Target, NADH-flavin reductase from Betaproteobacteria: MVVGGAGSLEVAPGVQLVDTPEFPEQWKASALGAREALNLLRAETELNWTLLSPSAMLQPGQRTGQFRLGKDQLLVDAEGNSHISVEDYAVAMIDELEKGEHPRSRFTVGY

Starting nanobody, numbered sequentially along the chain: QVQLQESGGGLVQAGGSLRLSCAVSGSISSINYVGWYRQAPGKQREFVASIFSDGRTYYRDSVKGRFTISRDNAKNTVYLQMNSLKPEDTAVYYCNAKTPFASLGTPGSEYWGQGTQVTVSS

Modelled complex:
Amino acid sequence: MVVGGAGSLEVAPGVQLVDTPEFPEQWKASALGAREALNLLRAETELNWTLLSPSAMLQPGQRTGQFRLGKDQLLVDAEGNSHISVEDYAVAMIDELEKGEHPRSRFTVGY
Amino acid sequence: QVQLQESGGGLVQAGGSLRLSCAVSGSISSINYVGWYRQAPGKQREFVASIFSDGRTYYRDSVKGRFTISRDNAKNTVYLQMNSLKPEDTAVYYCNAKTPFASLGTPGSEYWGQGTQVTVSS
């Protein structure tokens, strides 16, 4: 189980978040590194890896247990915000460790 | 940058209809969200309806079935069709446009219009 970044999530078909002009410059190097790590994992043929990307905003909040899961596209709520609490990100991670529903894949979590 | 111009507000009797328009202009390529919000005197601004660039729509529960949000891509205009209006729908209605980074508060990620008054008389 790998902690991922949001930068490789798509905001439109073929357009990743880190490649948008609004992506904060201060986070670009780490987001590109996280994308490269995902690319290396996708080439893996023997390890049973799973990577969980957060929403664009990952902040301390509440453990609600109520969130959505996605694949390669950035999750956004009804008001256009992409966010998840640290607590619920951890819940999604533990749930996957117990269930194993995303073998050899990246998934994402958001409200 | 991006500019939003609301229109279509006015005075209407309960049970009537209005169609609000939000014309979106400027550097709009990164805008993936347009929403309608409203604020009645002495109350907090509240979400009404939204439409995403991929066509998904969302509504506040109290307006579902009465309001419809839609988009005309040729005109870069978003509409809010408001039917079966009630006095409690009286408010200033604001158009809001966002990029995917709006929750981070980055410059150029969120825009608001000036608002249009909707008044529903009993």

All structures and binding effects here are computed, not measured.

## Variant 1

How do the nanobody mutations Tyr58 to Ile and Leu104 to Val change binding?

Prediction: They erode it sharply. In the starting design, Tyr58 in CDR2 rests on target Ala78, and Leu104 in CDR3 on target Trp27 and Met57. Smaller side chains may fall short, but the variant has no reliable pose to show this.

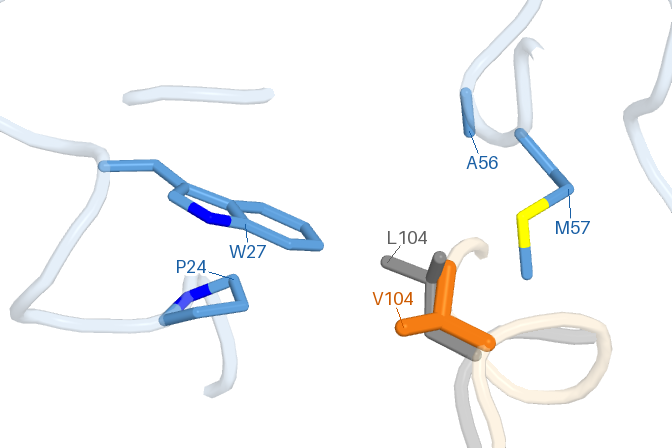
Leu104 to Val near target Trp27 and Met57, with the old side chain gray, the new orange and target residues blue. The close-ups each come from a single predicted structure, whose polar contacts are dashed; the text goes by what most predictions agree on, which may be fewer bonds.

## Variant 2

Is Ile28 to Thr with Phe101 to Asn an upgrade?

Prediction: Yes, a large one, and both carry forward. Phe101 lies against target Leu17, Glu22, Phe23 and Pro24; Asn101 keeps Glu22 and hydrogen-bonds to target Thr20. That bond may help, but the credit cannot be separated from Thr28, although neither version of that CDR1 residue makes steady contact.

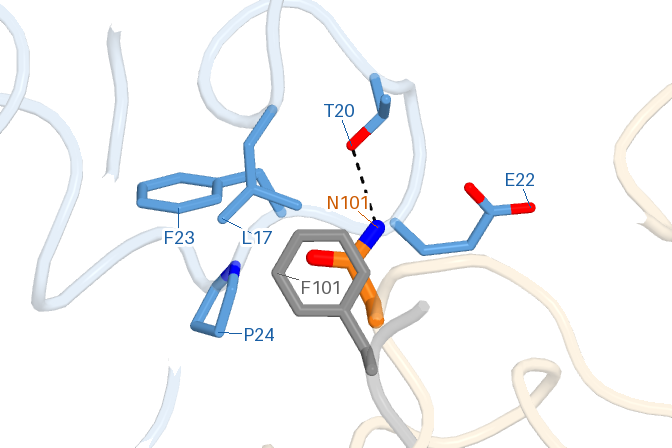
Phe101 to Asn near target Leu17, Thr20 and Glu22.

## Variant 3

Would Tyr33 to Glu bind better or worse than the running best?

Prediction: Far worse, with no dependable pose. Tyr33 in CDR1 covers target Glu79 and Gly80 and hydrogen-bonds to the Glu79 backbone. A negative charge there plausibly repels Glu79.

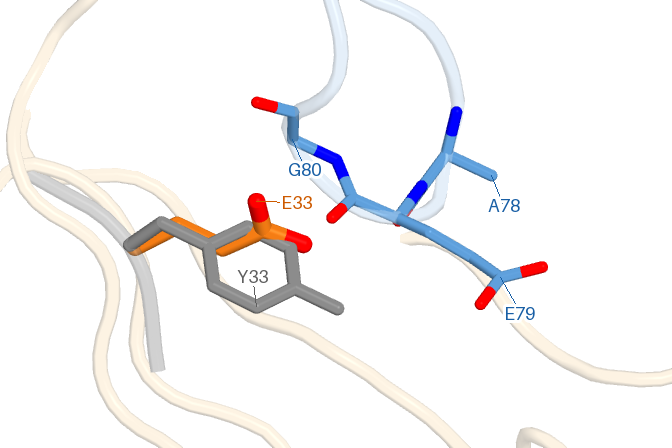
Tyr33 to Glu, overlaid on the earlier pose, near target Glu79 and Gly80.

## Variant 4

Do Tyr33 to Ser, Asn101 to Phe and Leu104 to Ile make a stronger binder?

Prediction: No, a much weaker one. Ser33 only grazes target Glu79 and Gly80. Phe101 touches more of the target but loses the Thr20 hydrogen bond, while Ile104 trades target Phe23 and Pro24 for Trp27 and Met57. No mutation can be blamed alone.

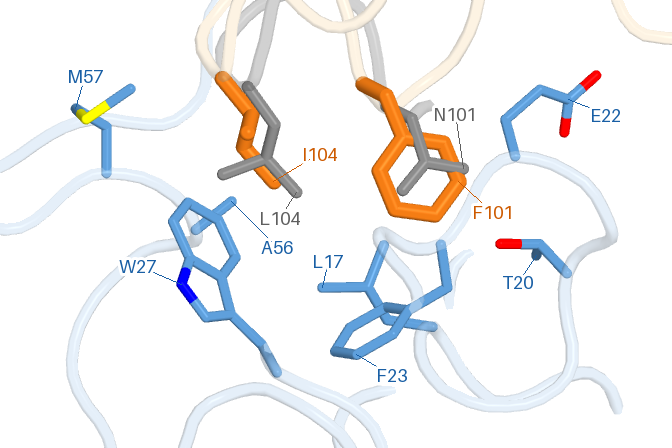
Asn101 to Phe and Leu104 to Ile near target Leu17, Phe23 and Trp27.

## Variant 5

Are Phe52 to Tyr, Asn101 to Glu and Thr106 to Tyr expected to enhance or reduce affinity?

Prediction: To reduce it greatly, leaving the pose uncertain. In the running best, Phe52 in CDR2 covers target Val76 and Gly80, while Asn101 and Thr106 touch target Glu22. Glu101 may repel that acid, though either tyrosine could also fit poorly.

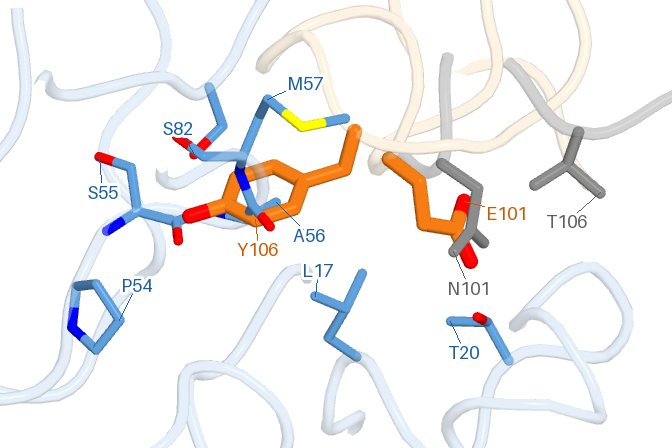
Thr106 to Tyr and Asn101 to Glu, overlaid on the earlier pose, near target Leu17, Thr20 and Met57.

## Variant 6

Is there any binding benefit from Ser30 to Gly, Ser103 to Glu and Leu104 to Ile?

Prediction: None; they are a major liability, and no convincing pose emerges. Ser30 hydrogen-bonds to target Glu22, and Ser103 to the backbone of target Ser82. Losing these anchors could matter, as could reshaping position 104.

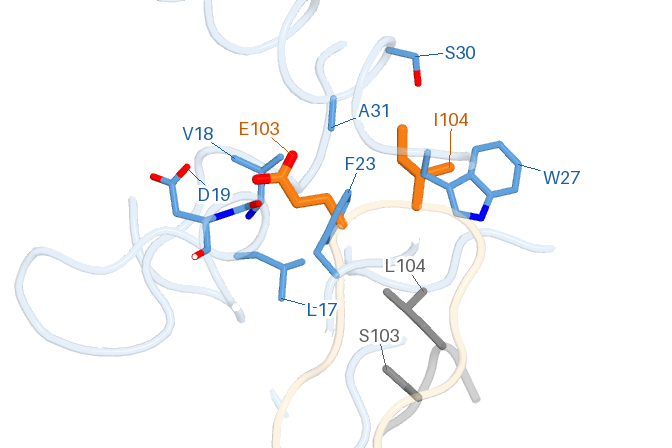
Ser103 to Glu and Leu104 to Ile, overlaid on the earlier pose, near target Phe23 and Trp27.

## Variant 7

How does Asn101 to Leu change binding?

Prediction: It boosts binding and joins the running best. Leu101 gives up the hydrogen bond to target Thr20 but nestles against Leu17, Glu22 and Phe23. Nanobody Thr99 also gains a hydrogen bond to Glu22. Leucine probably suits this partly nonpolar patch without phenylalanine's bulk.

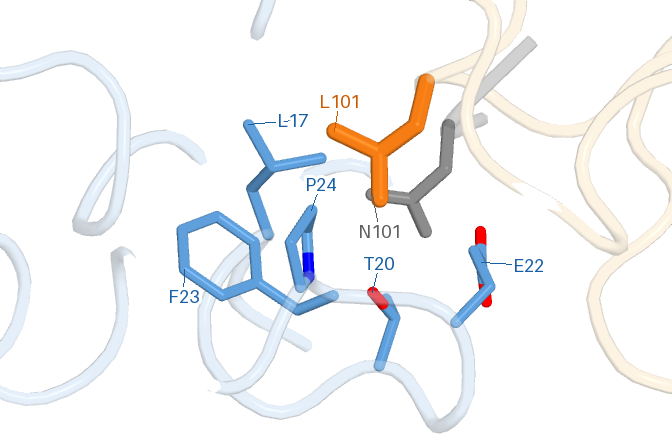
Asn101 to Leu near target Leu17, Glu22 and Phe23.

## Variant 8

Is Tyr33 to Val with Thr106 to Val an upgrade?

Prediction: No, a sideways move, so the running best stands. Val33 loses the backbone hydrogen bond to target Glu79, and nanobody Lys98 loses its bond to target Asn81. Val106 extends threonine's contact with target Pro24 to Glu22 and Trp27. Gains and losses may cancel.

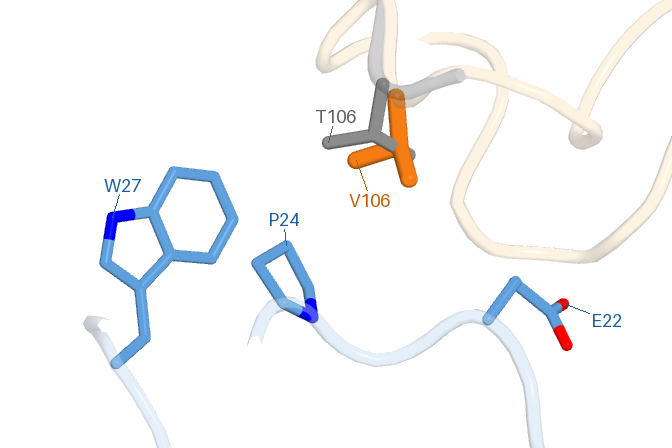
Thr106 to Val near target Glu22, Pro24 and Trp27.

## Variant 9

Would Asn32 to Ile, Tyr33 to Val and Thr106 to Val bind better or worse than the running best?

Prediction: Better, and all three carry forward. The valines behave as in variant 8, so the difference comes from Ile32 in CDR1. Asn32 makes no lasting contact, whereas isoleucine brushes target Val11, Val76 and Gly80. Nonpolar character may suit those valines, though such light contact is an incomplete explanation.

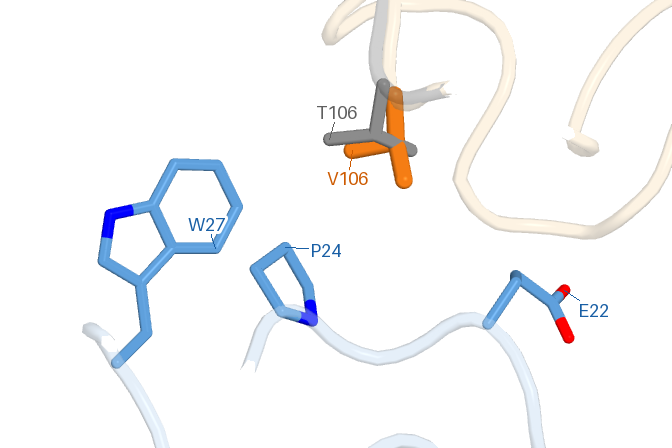
Thr106 to Val beside target Glu22, Pro24 and Trp27.

## Variant 10

Does Val106 to Ala make a stronger binder?

Prediction: No, a weaker one. Alanine keeps target Pro24 but no longer reaches Glu22 or Trp27, and nanobody Ser30 loses its hydrogen bond to Glu22. A lone methyl group seems too small here.

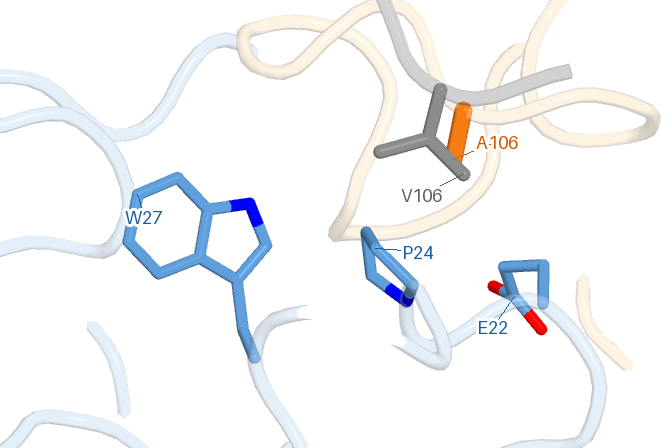
Val106 to Ala near target Glu22, Pro24 and Trp27.

## Variant 11

Are Tyr58 to Trp and Leu101 to Ile expected to enhance or reduce affinity?

Prediction: To reduce it. Trp58 meets target Ala78 just as tyrosine does. Ile101 exchanges target Phe23 for Pro24, and nanobody Leu104 slips off target Ala56. Isoleucine's earlier branching may disturb the fit, but tryptophan could contribute too.

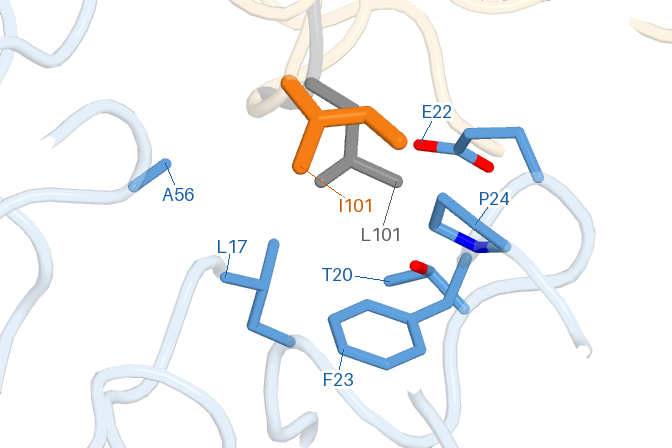
Leu101 to Ile near target Leu17, Phe23 and Pro24.

## Variant 12

Is there any binding benefit from Tyr58 to Ser, Ser103 to Asp and Leu104 to Tyr?

Prediction: None; they do considerable harm. Ser58 still touches target Ala78, and Tyr104 keeps leucine's partners while hydrogen-bonding to the target Ala56 backbone. Asp103, however, loses the bond to the target Ser82 backbone and places a charge against target Met57, one possible cost among these changes.

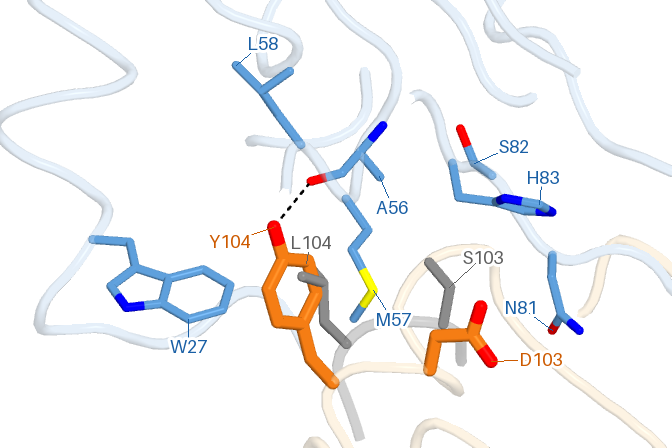
Leu104 to Tyr and Ser103 to Asp near target Ala56, Met57 and Ser82.

## Variant 13

How do Thr28 to Ile, Val33 to Tyr and Gly108 to Ser change binding?

Prediction: They erode it severely. Tyr33 regains close contact with target Glu79 and Gly80, position 28 still lacks a steady partner, and position 108 still skims target Glu22. Nanobody Arg56 now approaches the like-charged target Arg68; otherwise, the contacts do little to explain the loss.

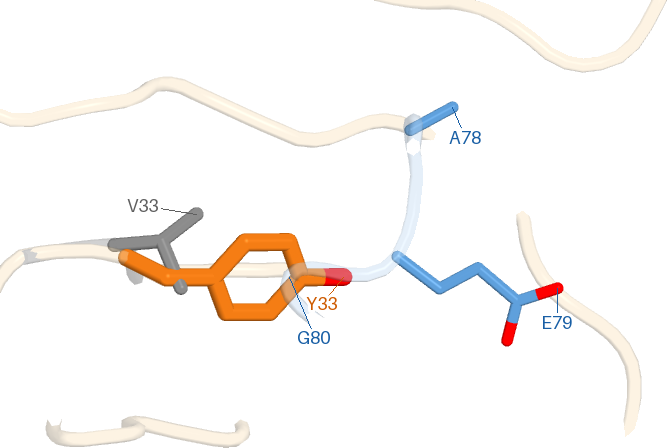
Val33 to Tyr near target Glu79 and Gly80.

## Variant 14

Are Ile32 to Gln, Phe52 to Trp and Ala102 to Thr an upgrade?

Prediction: No, a steep downgrade, without a trustworthy pose. Ile32 and Phe52 both border target Val76 and Gly80, while Ala102 grazes target Asn81. Added polarity or bulk may be unwelcome there, but the cause is unresolved.

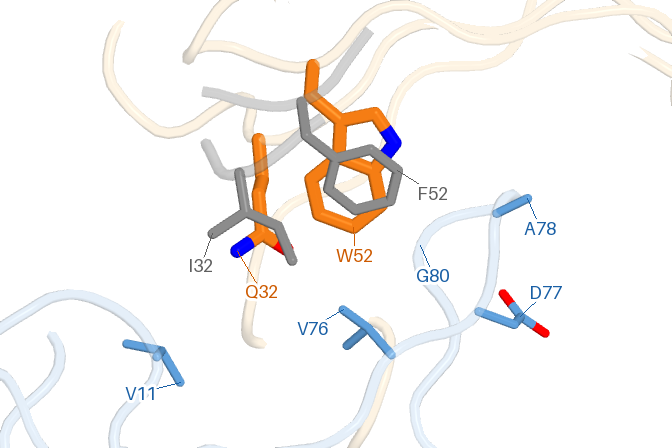
Phe52 to Trp and Ile32 to Gln near target Val11, Val76 and Gly80.

## Variant 15

Would Tyr58 to Trp, Lys98 to Ser and Leu101 to Phe bind better or worse than the running best?

Prediction: Much worse, and the pose is unclear. Lys98 in CDR3 hydrogen-bonds to the backbone of target Glu79, and serine lacks its reach and positive charge. The larger side chains at 58 and 101 may also hurt.

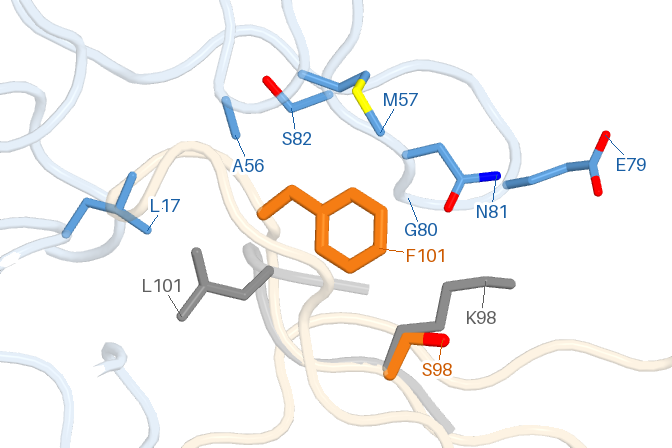
Leu101 to Phe and Lys98 to Ser, overlaid on the earlier pose, near target Leu17, Glu79 and Asn81.

## Variant 16

Does Leu104 to Tyr make a stronger binder?

Prediction: No, a weaker one. Tyrosine leaves target Met57, reaches Leu17, Phe23 and Pro24, and hydrogen-bonds to the Ala56 backbone. Meanwhile, nanobody Thr99 loses target Glu22, and Ser103 no longer rests on target Asn81. The ring apparently makes its contacts at its neighbours' expense.

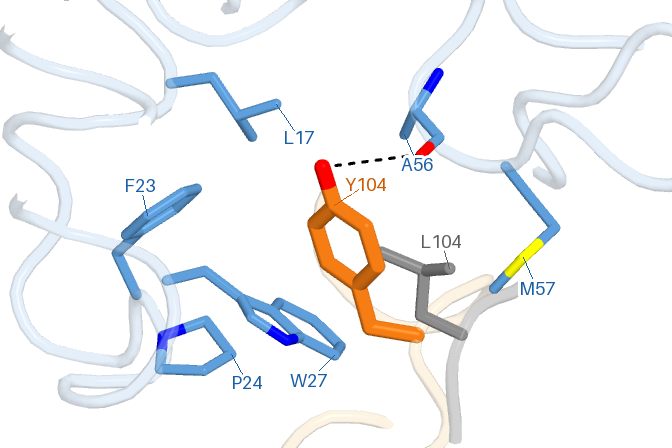
Leu104 to Tyr near target Phe23, Trp27, Ala56 and Met57.

## What the predictions favor

The best design is variant 9, predicted to bind far better than the start, with a confidently modelled interface. It carries Ile28 to Thr, Asn32 to Ile, Tyr33 to Val, Phe101 to Leu and Thr106 to Val.

Final sequence: QVQLQESGGGLVQAGGSLRLSCAVSGSTSSIIVVGWYRQAPGKQREFVASIFSDGRTYYRDSVKGRFTISRDNAKNTVYLQMNSLKPEDTAVYYCNAKTPLASLGVPGSEYWGQGTQVTVSS

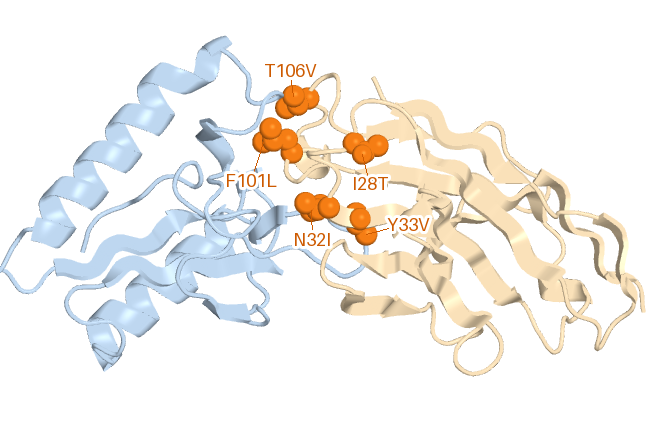
The final complex, with the target pale blue, the nanobody pale orange and mutated side chains as orange spheres.

The predictions favor medium-sized aliphatic side chains in CDR3: Leu101 against target Leu17 and Phe23, Leu104 against target Trp27, Ala56 and Met57, and Val106 against target Pro24 and Trp27. Ile32 helps near target Val11 and Val76.

The target loop spanning Val76 to Asn81 is held by the nanobody's aromatic Tyr37, Phe47, Phe52 and Tyr58, with hydrogen bonds from Tyr37, Ser50 and Lys98. Small hydroxyl side chains add anchors: Ser30 and Thr99 to target Glu22, and Ser103 to the target Ser82 backbone. None of these is varied alone, so their individual importance is inferred.

The clearest things to avoid are glutamate at nanobody position 33, tyrosine at 104 and alanine at 106. Acids at 101 or 103 and larger rings at 52 or 58 also accompany predicted losses, though only alongside other mutations.